Fitting a nanobody to the helical surface of a YjgF-like protein

This site on a YjgF-like protein poses a problem of mixed chemistry: its helices display nonpolar side chains among acids, amides and lysines. A binder has to cover the greasy parts while compensating any polar group that it takes away from water. The structures and binding outcomes described here were predicted computationally, not measured.

Target sequence: MSEIKKVSTANACPPAGPYSQAIIAGPSIFVSGQIPADTKGNLIEGSIADKTKMCCENIKGILTEAGVGLDRVVKVNVFLDDMAHFAEMNGVFEQYFSHKPARSCVAVKQLPKGVPVEIECIAYNGTSAKL

Starting nanobody (VHH): DVQLVESGGGLVQPGGSLRLSCAASGDISRINGTGWYRQAPGKQRELVATIFKSGSTFYADSVKGRFTISRDNAKNTVYLQMNSLRPEDTAVYYCNAMRQVGPEEIVYYWGQGTLVTVSS

Predicted complex (target, then binder):
């Protein structure tokens, strides 16, 4: 039976409700949607680029605690409040996820706390086959 | 369409400074961001810095604190001020512009590049 483990770190936005920052389930790591909030849970001011960066830094902090880097991310969901923000979000996203994981990007009616961007992902930490 | 012309490259000693310019012309009204990429021999092209239409900036970790990207909207020109240059900054520097043409469609425009050589 595969073990299920909760991931918790002070190096990312703390949970604001009944959820974990991430769950490890076998080889898969499921990262909760990250909003542009700092490690104290405060929403940041700034542009779409600044906010996307904060989401990605939160994901990076959570995955580091789980023992992997961003290069192990295999699926990303990006939620925007408006597709007009896509180019600016994408310019930052590309720098964090240069390995080109699977991705969905959609505009939604509303995001938590009225933020313009939220990002969730799945990472894979299976045993590497040596070459 | 959009044309990008880089200038300001050259040879400089370690610890020196250079300022690159990227002048944009053509149909520039919908450019969402302009930035600098670089490519050293035998390496992949990498982002150096981007300035978005919003005015926000993004820097690669390797250049933070040493390079500053800025924009002059009246001249449609983006600048890269490069200070404290190191030999590993040696590369061809390319100006890049991005234009969103649909909900998930981006067209990229590239300049021809300008060579920066940092050596003693």
């Amino acid at each position: 039976m595969s073990e299920i483990k909760k991931v918790s770190t002070a190096n990312a936005c703390p949970p604001a409700g009944p959820y974990s920052q991430a769950i490890i389930a076998g080889p898969s790591i499921f990262v909760s949607g990250q909003i542009p909030a700092d490690t104290k849970g405060n929403l940041i001011e700034g542009s779409i680029a600044d906010k996307t960066k904060m989401c990605c830094e939160n994901i990076k902090g959570i995955l580091t605690e789980a023992g992997v880097g961003l290069d192990r991310v295999v699926k990303v969901n990006v939620f925007l409040d408006d597709m007009a923000h896509f180019a600016e979000m994408n310019g930052v996203f590309e720098q964090y996820f240069s390995h080109k994981p699977a991705r969905s990007c959609v505009a939604v009616k509303q995001l938590p706390k009225g933020v313009p961007v939220e990002i969730e992902c799945i990472a894979y930490n299976g045993t590497s086959a040596k070459l | 369409d959009v044309q990008l012309v880089e200038s300001g490259g050259g040879l400089v000693q370690p610890g020196g400074s250079l300022r690159l310019s990227c002048a944009a012309s053509g149909d520039i009204s919908r450019i969402n961001g302009t930035g600098w990429y670089r490519q050293a021999p035998g390496k992949q092209r990498e982002l150096v810095a981007t300035i978005f239409k919003s005015g926000s900036t993004f820097y690669a970790d390797s250049v933070k604190g040493r390079f500053t990207i800025s924009r002059d909207n009246a001249k449609n020109t983006v600048y890269l001020q490069m200070n404290s240059l190191r030999p590993e900054d040696t590369a061809v520097y390319y100006c890049n512009a991005m234009r969103q043409v649909g909900p998930e469609e981006i067209v990229y425009y590239w300049g021809q590049g300008t060579l920066v050589t940092v050596s003693s």

Numbering is sequential along each chain and follows no antibody scheme. In the starting model, the nanobody's CDR2 laid Phe52 and Phe58 around target Val92, while its Ser54 and Ser56 supplied hydrogen bonds. CDR3 covered target Met83, Phe86 and Ala87. Each variant was made from, and compared with, the best design so far.

The CDR3 variant p.Pro103Ile + p.Glu104Trp was strongly disfavored by the calculation. Both original residues had rested on target Met83, with Glu104 also against target Phe86. The variant could not be placed reliably, so added bulk and lost proline rigidity were only possible explanations. The starting design was retained.

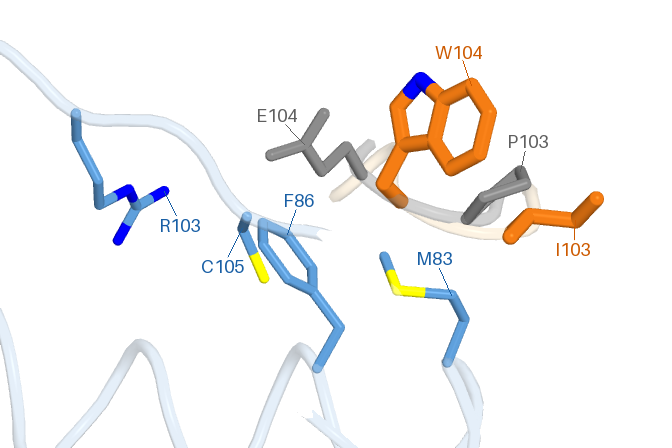
Close-up of p.Pro103Ile + p.Glu104Trp, with old side chains gray, new ones orange, and target Met83, Phe86, Arg103 and Cys105 blue. Only one of the repeated predictions is pictured each time, with dashes for its possible hydrogen bonds; the text goes by what most predictions agree on, which may be fewer bonds.

In CDR2, p.Phe58Leu was predicted to strengthen binding and was carried forward. The phenyl ring had lain against target Val92, Gln95 and Tyr96; leucine kept the first two and exchanged Tyr96 for Gly91. A smaller, branched hydrocarbon probably fitted closer to the helix, where glycine leaves a shallow hollow.

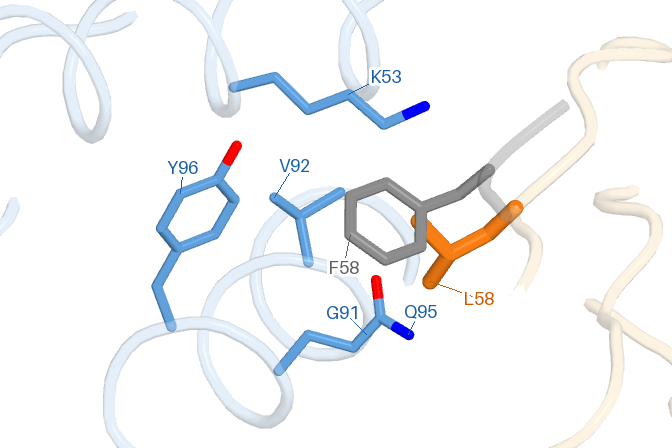
The p.Phe58Leu change beside target Gly91, Val92, Gln95 and Tyr96.

With p.Phe52His + p.Leu58Ser + p.Glu104Met, the modelled interface deteriorated sharply. Beforehand, Phe52 had covered target Ala49 and Glu88, Leu58 had sat against target Val92, and Glu104 had hydrogen-bonded to the target backbone at Cys105. No dependable binding arrangement emerged. Making two nonpolar CDR2 contacts polar was a plausible cause, but the changes were not separated.

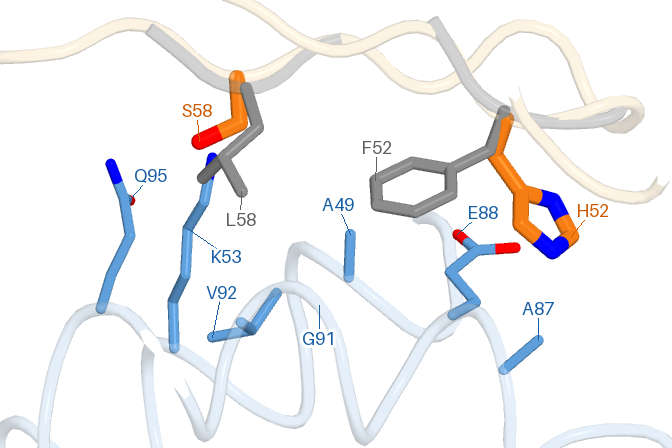
The changes p.Phe52His + p.Leu58Ser, overlaid on the earlier pose near target Ala49, Glu88 and Val92.

Applied together in CDR2, p.Ser56Gly + p.Leu58Pro was disfavored by the calculation. Glycine gave up the serine's hydrogen bonds to target Ser47 and Glu88, and proline only grazed target Ala49 and Gln95 in place of leucine's packing. Both substitutions may also have disturbed the local backbone.

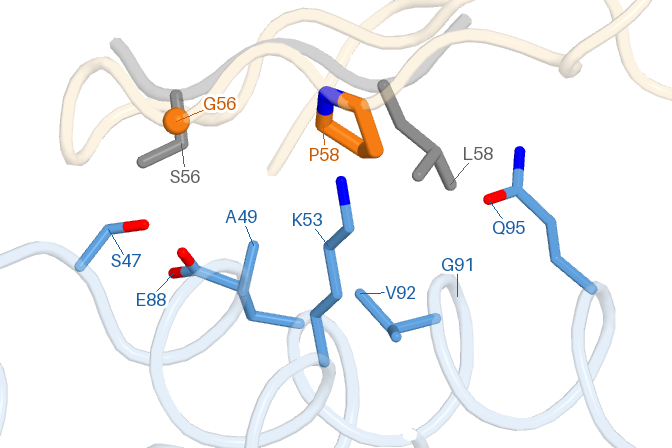
The changes p.Ser56Gly + p.Leu58Pro with target Ser47, Ala49, Glu88 and Gln95.

Spanning all three CDRs, p.Asn32Asp + p.Phe52Asn + p.Glu104Tyr was predicted to be highly deleterious. It put a charge where Asn32 had met target Ala87, removed the ring covering target Ala49, and enlarged the side chain beside target Met83 and Phe86. The resulting complex was too uncertain to show which mattered.

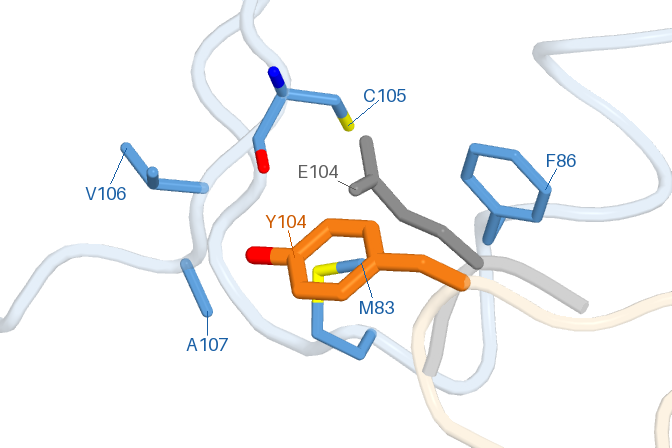
The p.Glu104Tyr change, superimposed on the earlier pose beside target Met83, Phe86 and Cys105.

On its own, p.Glu104Asn was predicted to weaken binding. Asparagine still touched target Phe86 but lost Met83 and the backbone hydrogen bond at Cys105, and the nanobody's Gln100 also slipped off Phe86. This suggested that the substitution altered how the surrounding CDR3 sat.

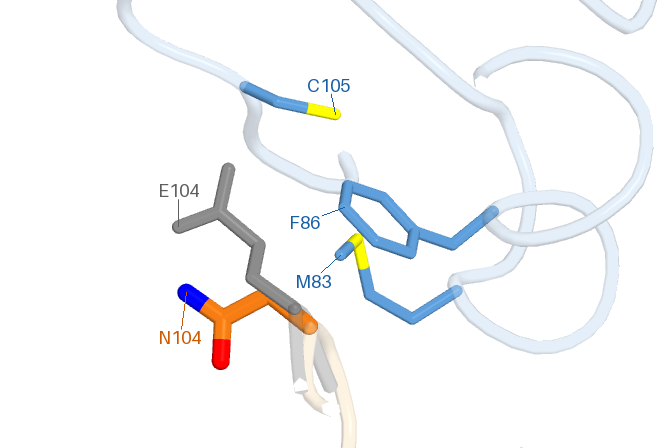
The p.Glu104Asn change with target Met83, Phe86 and Cys105.

For p.Ser54Thr + p.Tyr59Gly + p.Pro103Tyr, the modelled interface deteriorated. Threonine preserved the hydrogen bond to target Glu88, Tyr103 stayed on target Met83, and Gly59 lost only a glancing contact with target Gln95. The contacts did not explain the result, although looser loops might have contributed.

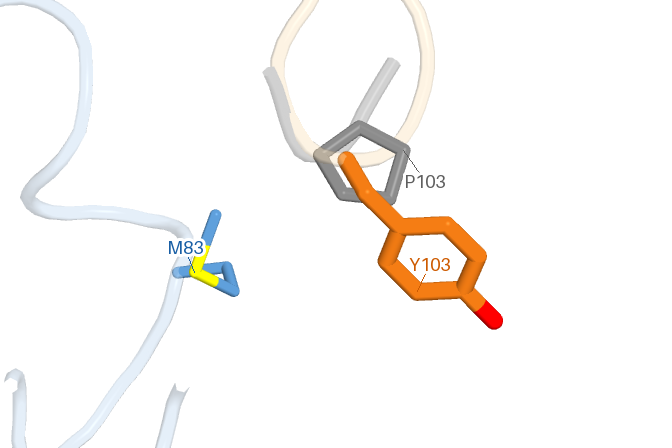
The p.Pro103Tyr change next to target Met83.

The combination p.Ser54Asn + p.Met98Val + p.Pro103Ala was heavily disfavored by the calculation. Asn54 still bonded to target Glu88 and Ala103 still met target Met83, while Val98 lost a faint contact with target Ala87. Elsewhere, nanobody Ser56 lost its hydrogen bond to target Ser47, and framework Lys64 approached target Lys53. A shifted fit that brought like charges together may have been costly.

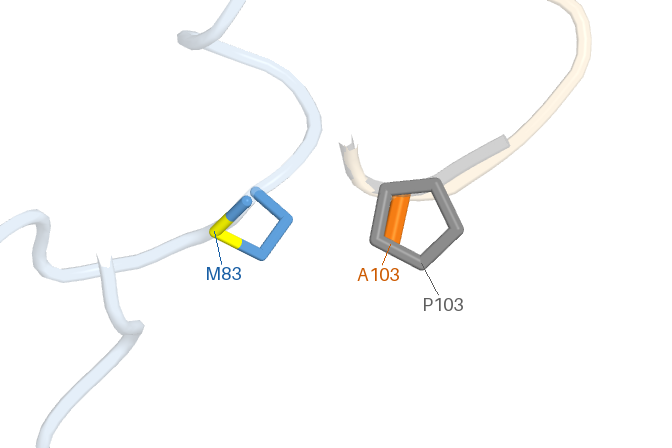
The p.Pro103Ala change against target Met83.

Pairing CDR2 and CDR3 changes, p.Ser56Leu + p.Ile106Leu was predicted to be beneficial and became the best design so far. Leu56 traded hydrogen bonds to target Ser47 and Glu88 for packing against Ala49 and Lys53, whose long side chain offers hydrocarbon surface. Leu106 kept target Phe86 and Ala87 and added Asn90. Nanobody Phe52 and Ser54 let go of target Glu88, while framework Tyr37 and Leu47 engaged target Glu94, the tyrosine with a hydrogen bond. Exposed hydrogen bonds compete with water, which may be why those lost were affordable.

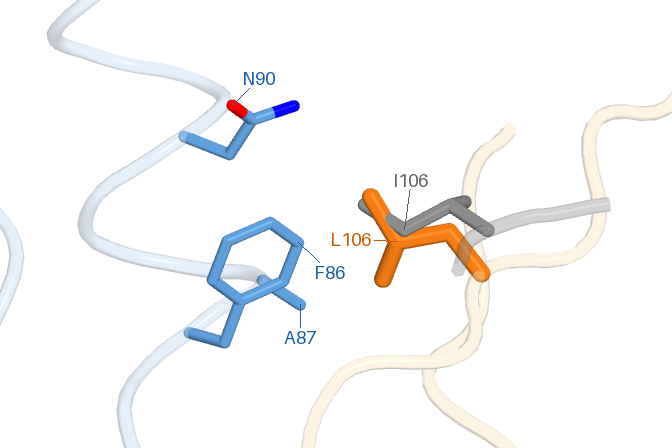
The p.Ile106Leu change beside target Phe86, Ala87 and Asn90.

The CDR2 pair p.Ser54Pro + p.Tyr59His was predicted to weaken binding greatly. Position 54 lost a marginal contact with target Ser47, position 59 still brushed target Gln95, and nanobody Met98 gained packing against target Ala87. These small differences did not account for the loss; proline may have strained the CDR2 turn.

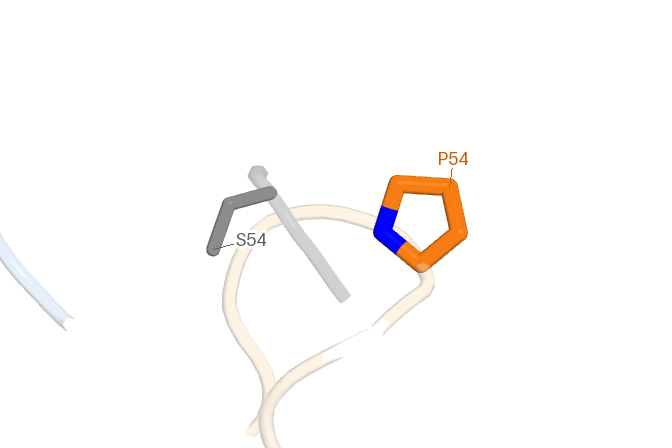
The p.Ser54Pro change, with the old binder superimposed on the new pose.

Also in CDR2, p.Ser54His + p.Leu56Tyr was strongly disfavored by the calculation. Ser54 had skimmed target Ser47, and Leu56 had fitted against target Ala49 and Lys53. Two rings may have crowded this part of the loop, but there was no trustworthy pose in which to check.

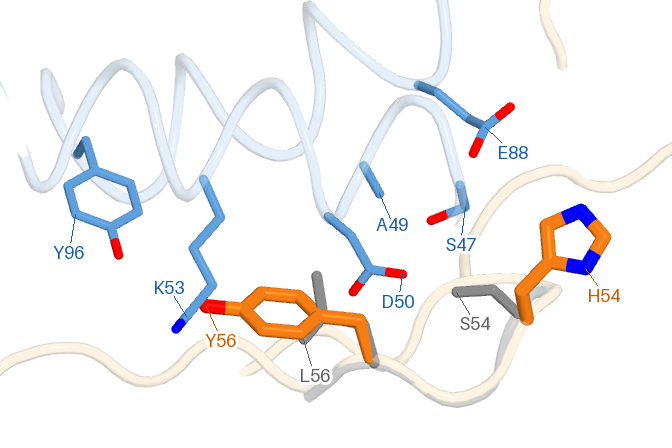
The changes p.Ser54His + p.Leu56Tyr, overlaid on the earlier pose near target Ser47, Ala49 and Lys53.

With p.Tyr59Ser + p.Met98Ile + p.Tyr108Arg, the modelled interface improved, and all three changes were kept. In CDR3, Tyr108's hydrogen bond to target Asn90 gave way to a salt bridge from Arg108 to target Glu94. Ile98 lost methionine's contact with target Gly91, and position 59 remained peripheral. The new charge pair was the likeliest contributor, though it was not tested alone.

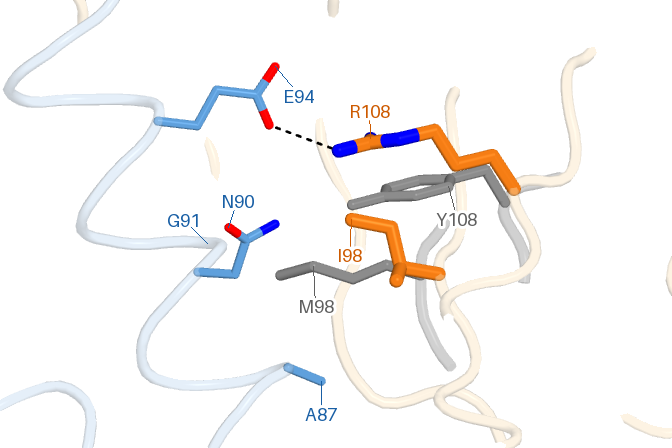
The changes p.Met98Ile + p.Tyr108Arg among target Ala87, Asn90, Gly91 and Glu94.

Next, p.Ser54Gln + p.Ile98Trp was favored by the calculation and became the best design so far. The longer Gln54 settled against target Ser47, whereas Trp98 only brushed target Ala87 and Gly91. Nanobody Thr50 gained a backbone hydrogen bond to target Gln95, and Gln100 reached target Ala84, so the benefit may have come from better seating overall.

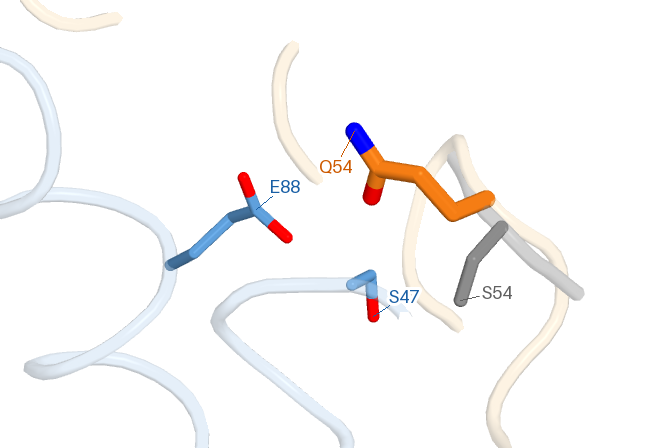
The p.Ser54Gln change near target Ser47 and Glu88.

Within CDR3, p.Pro103Glu + p.Arg108Gln was predicted to be severely deleterious. It removed the proline lying on target Met83 and the positive charge paired with target Glu94, and the nanobody's position became uncertain. Making the loop more negative probably suited this acid-bearing surface poorly.

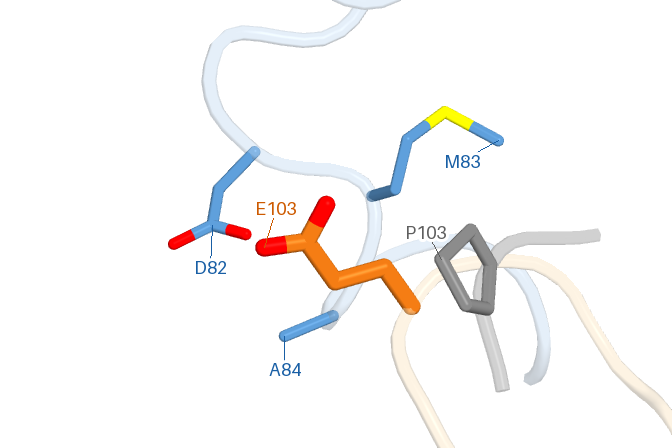
The p.Pro103Glu change, laid over the earlier pose beside target Asp82, Met83 and Ala84.

The single change p.Glu104Gly was predicted to be neutral and was not adopted. Glutamate's packing against target Met83 and Phe86 dwindled to light contact at little apparent cost. Its side chain therefore seemed dispensable in this design, and the earlier asparagine penalty could not simply be blamed on shorter reach.

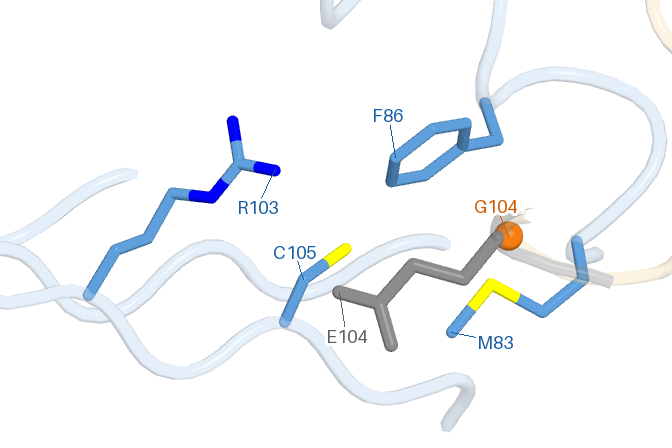
The p.Glu104Gly change with target Met83, Phe86, Arg103 and Cys105.

The reversion p.Leu58Phe was predicted to weaken binding drastically. Leucine by then nestled among target Lys53, Val92, Gln95 and Tyr96, and restoring the ring left no reliable pose. Both single-change comparisons thus preferred leucine, probably for its shape, since either residue is hydrophobic.

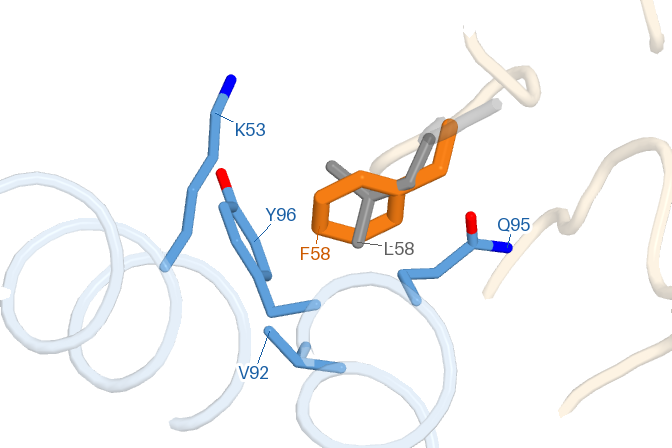
The p.Leu58Phe change among target Lys53, Val92, Gln95 and Tyr96.

Under p.Leu56Ser + p.Leu106Ile, the modelled interface deteriorated greatly. Serine formed hydrogen bonds to target Ser47 and Asp50 but abandoned Ala49 and Lys53. Nanobody Thr50 lost its backbone bond to target Gln95, and separating framework Lys64 from target Lys60 did not compensate. Ile106 retained target Phe86 and Ala87 and added Asn90, which pointed toward position 56 as the cause without proving it.

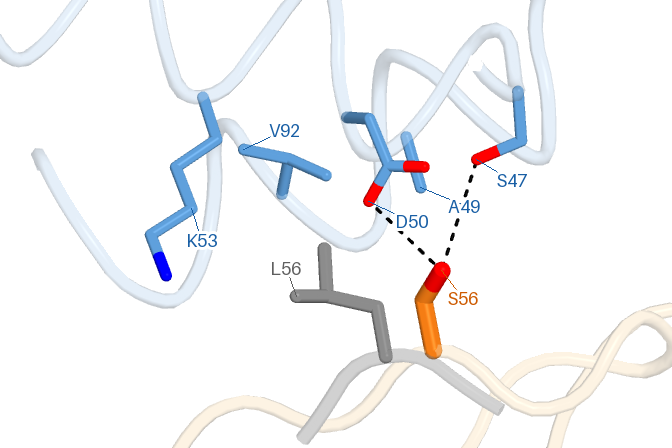
The p.Leu56Ser change beside target Ser47, Ala49, Asp50 and Lys53.

The CDR3 variant p.Gln100Tyr + p.Glu104Tyr was strongly disfavored by the calculation. Gln100 had hydrogen-bonded to the target backbone at Met83 and Ala87, with Glu104 lying against target Met83 and Phe86. No convincing complex was found. Tyrosine probably could not reproduce the amide's bonding geometry, and two rings may have been too bulky.

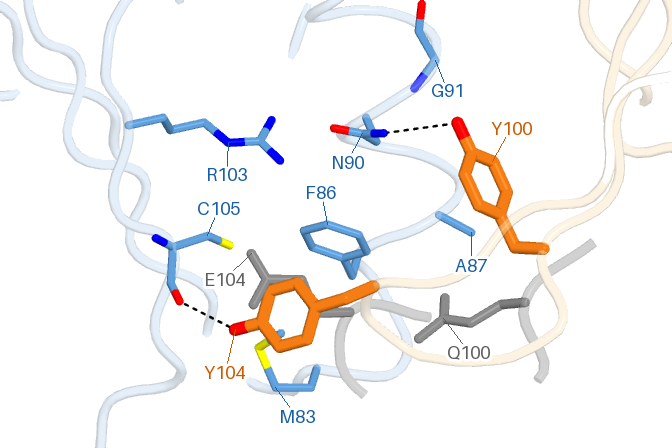
The changes p.Gln100Tyr + p.Glu104Tyr with target Met83, Phe86 and Ala87.

The best design overall carried p.Ser54Gln + p.Ser56Leu + p.Phe58Leu + p.Tyr59Ser + p.Met98Trp + p.Ile106Leu + p.Tyr108Arg. It was predicted to bind far better than the start, with a confidently modelled interface.

Final sequence: DVQLVESGGGLVQPGGSLRLSCAASGDISRINGTGWYRQAPGKQRELVATIFKQGLTLSADSVKGRFTISRDNAKNTVYLQMNSLRPEDTAVYYCNAWRQVGPEELVRYWGQGTLVTVSS

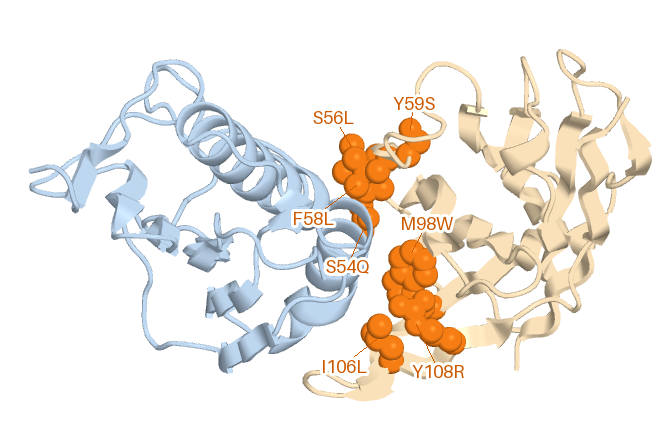
The whole final complex, with the target pale blue, the nanobody pale orange, and side chains that differ from the start as orange spheres.

The predictions favored a CDR2 with nonpolar side chains of fitting size: leucines at 56 and 58, alongside the retained Phe52, covering target Ala49, Lys53, Val92 and Tyr96. Polar partners bordered this patch, with nanobody Arg108 and Tyr37 meeting target Glu94, Thr50 bonding to target Gln95, and Gln54 resting on target Ser47. In CDR3, the favored design kept the Gln100 amide on the target backbone, Pro103 on target Met83, and an aliphatic residue at 106 over target Phe86 and Ala87. Position 98 accommodated tryptophan, and 104 tolerated glycine.

The calculations argued against phenylalanine at 58 and asparagine at 104, each tested alone. Less directly, because the changes came in groups, they discouraged small polar residues on the CDR2 packing patch, prolines in CDR2, new aromatic rings at 56, 100 or 104, replacement of Pro103, and loss of the positive charge at 108.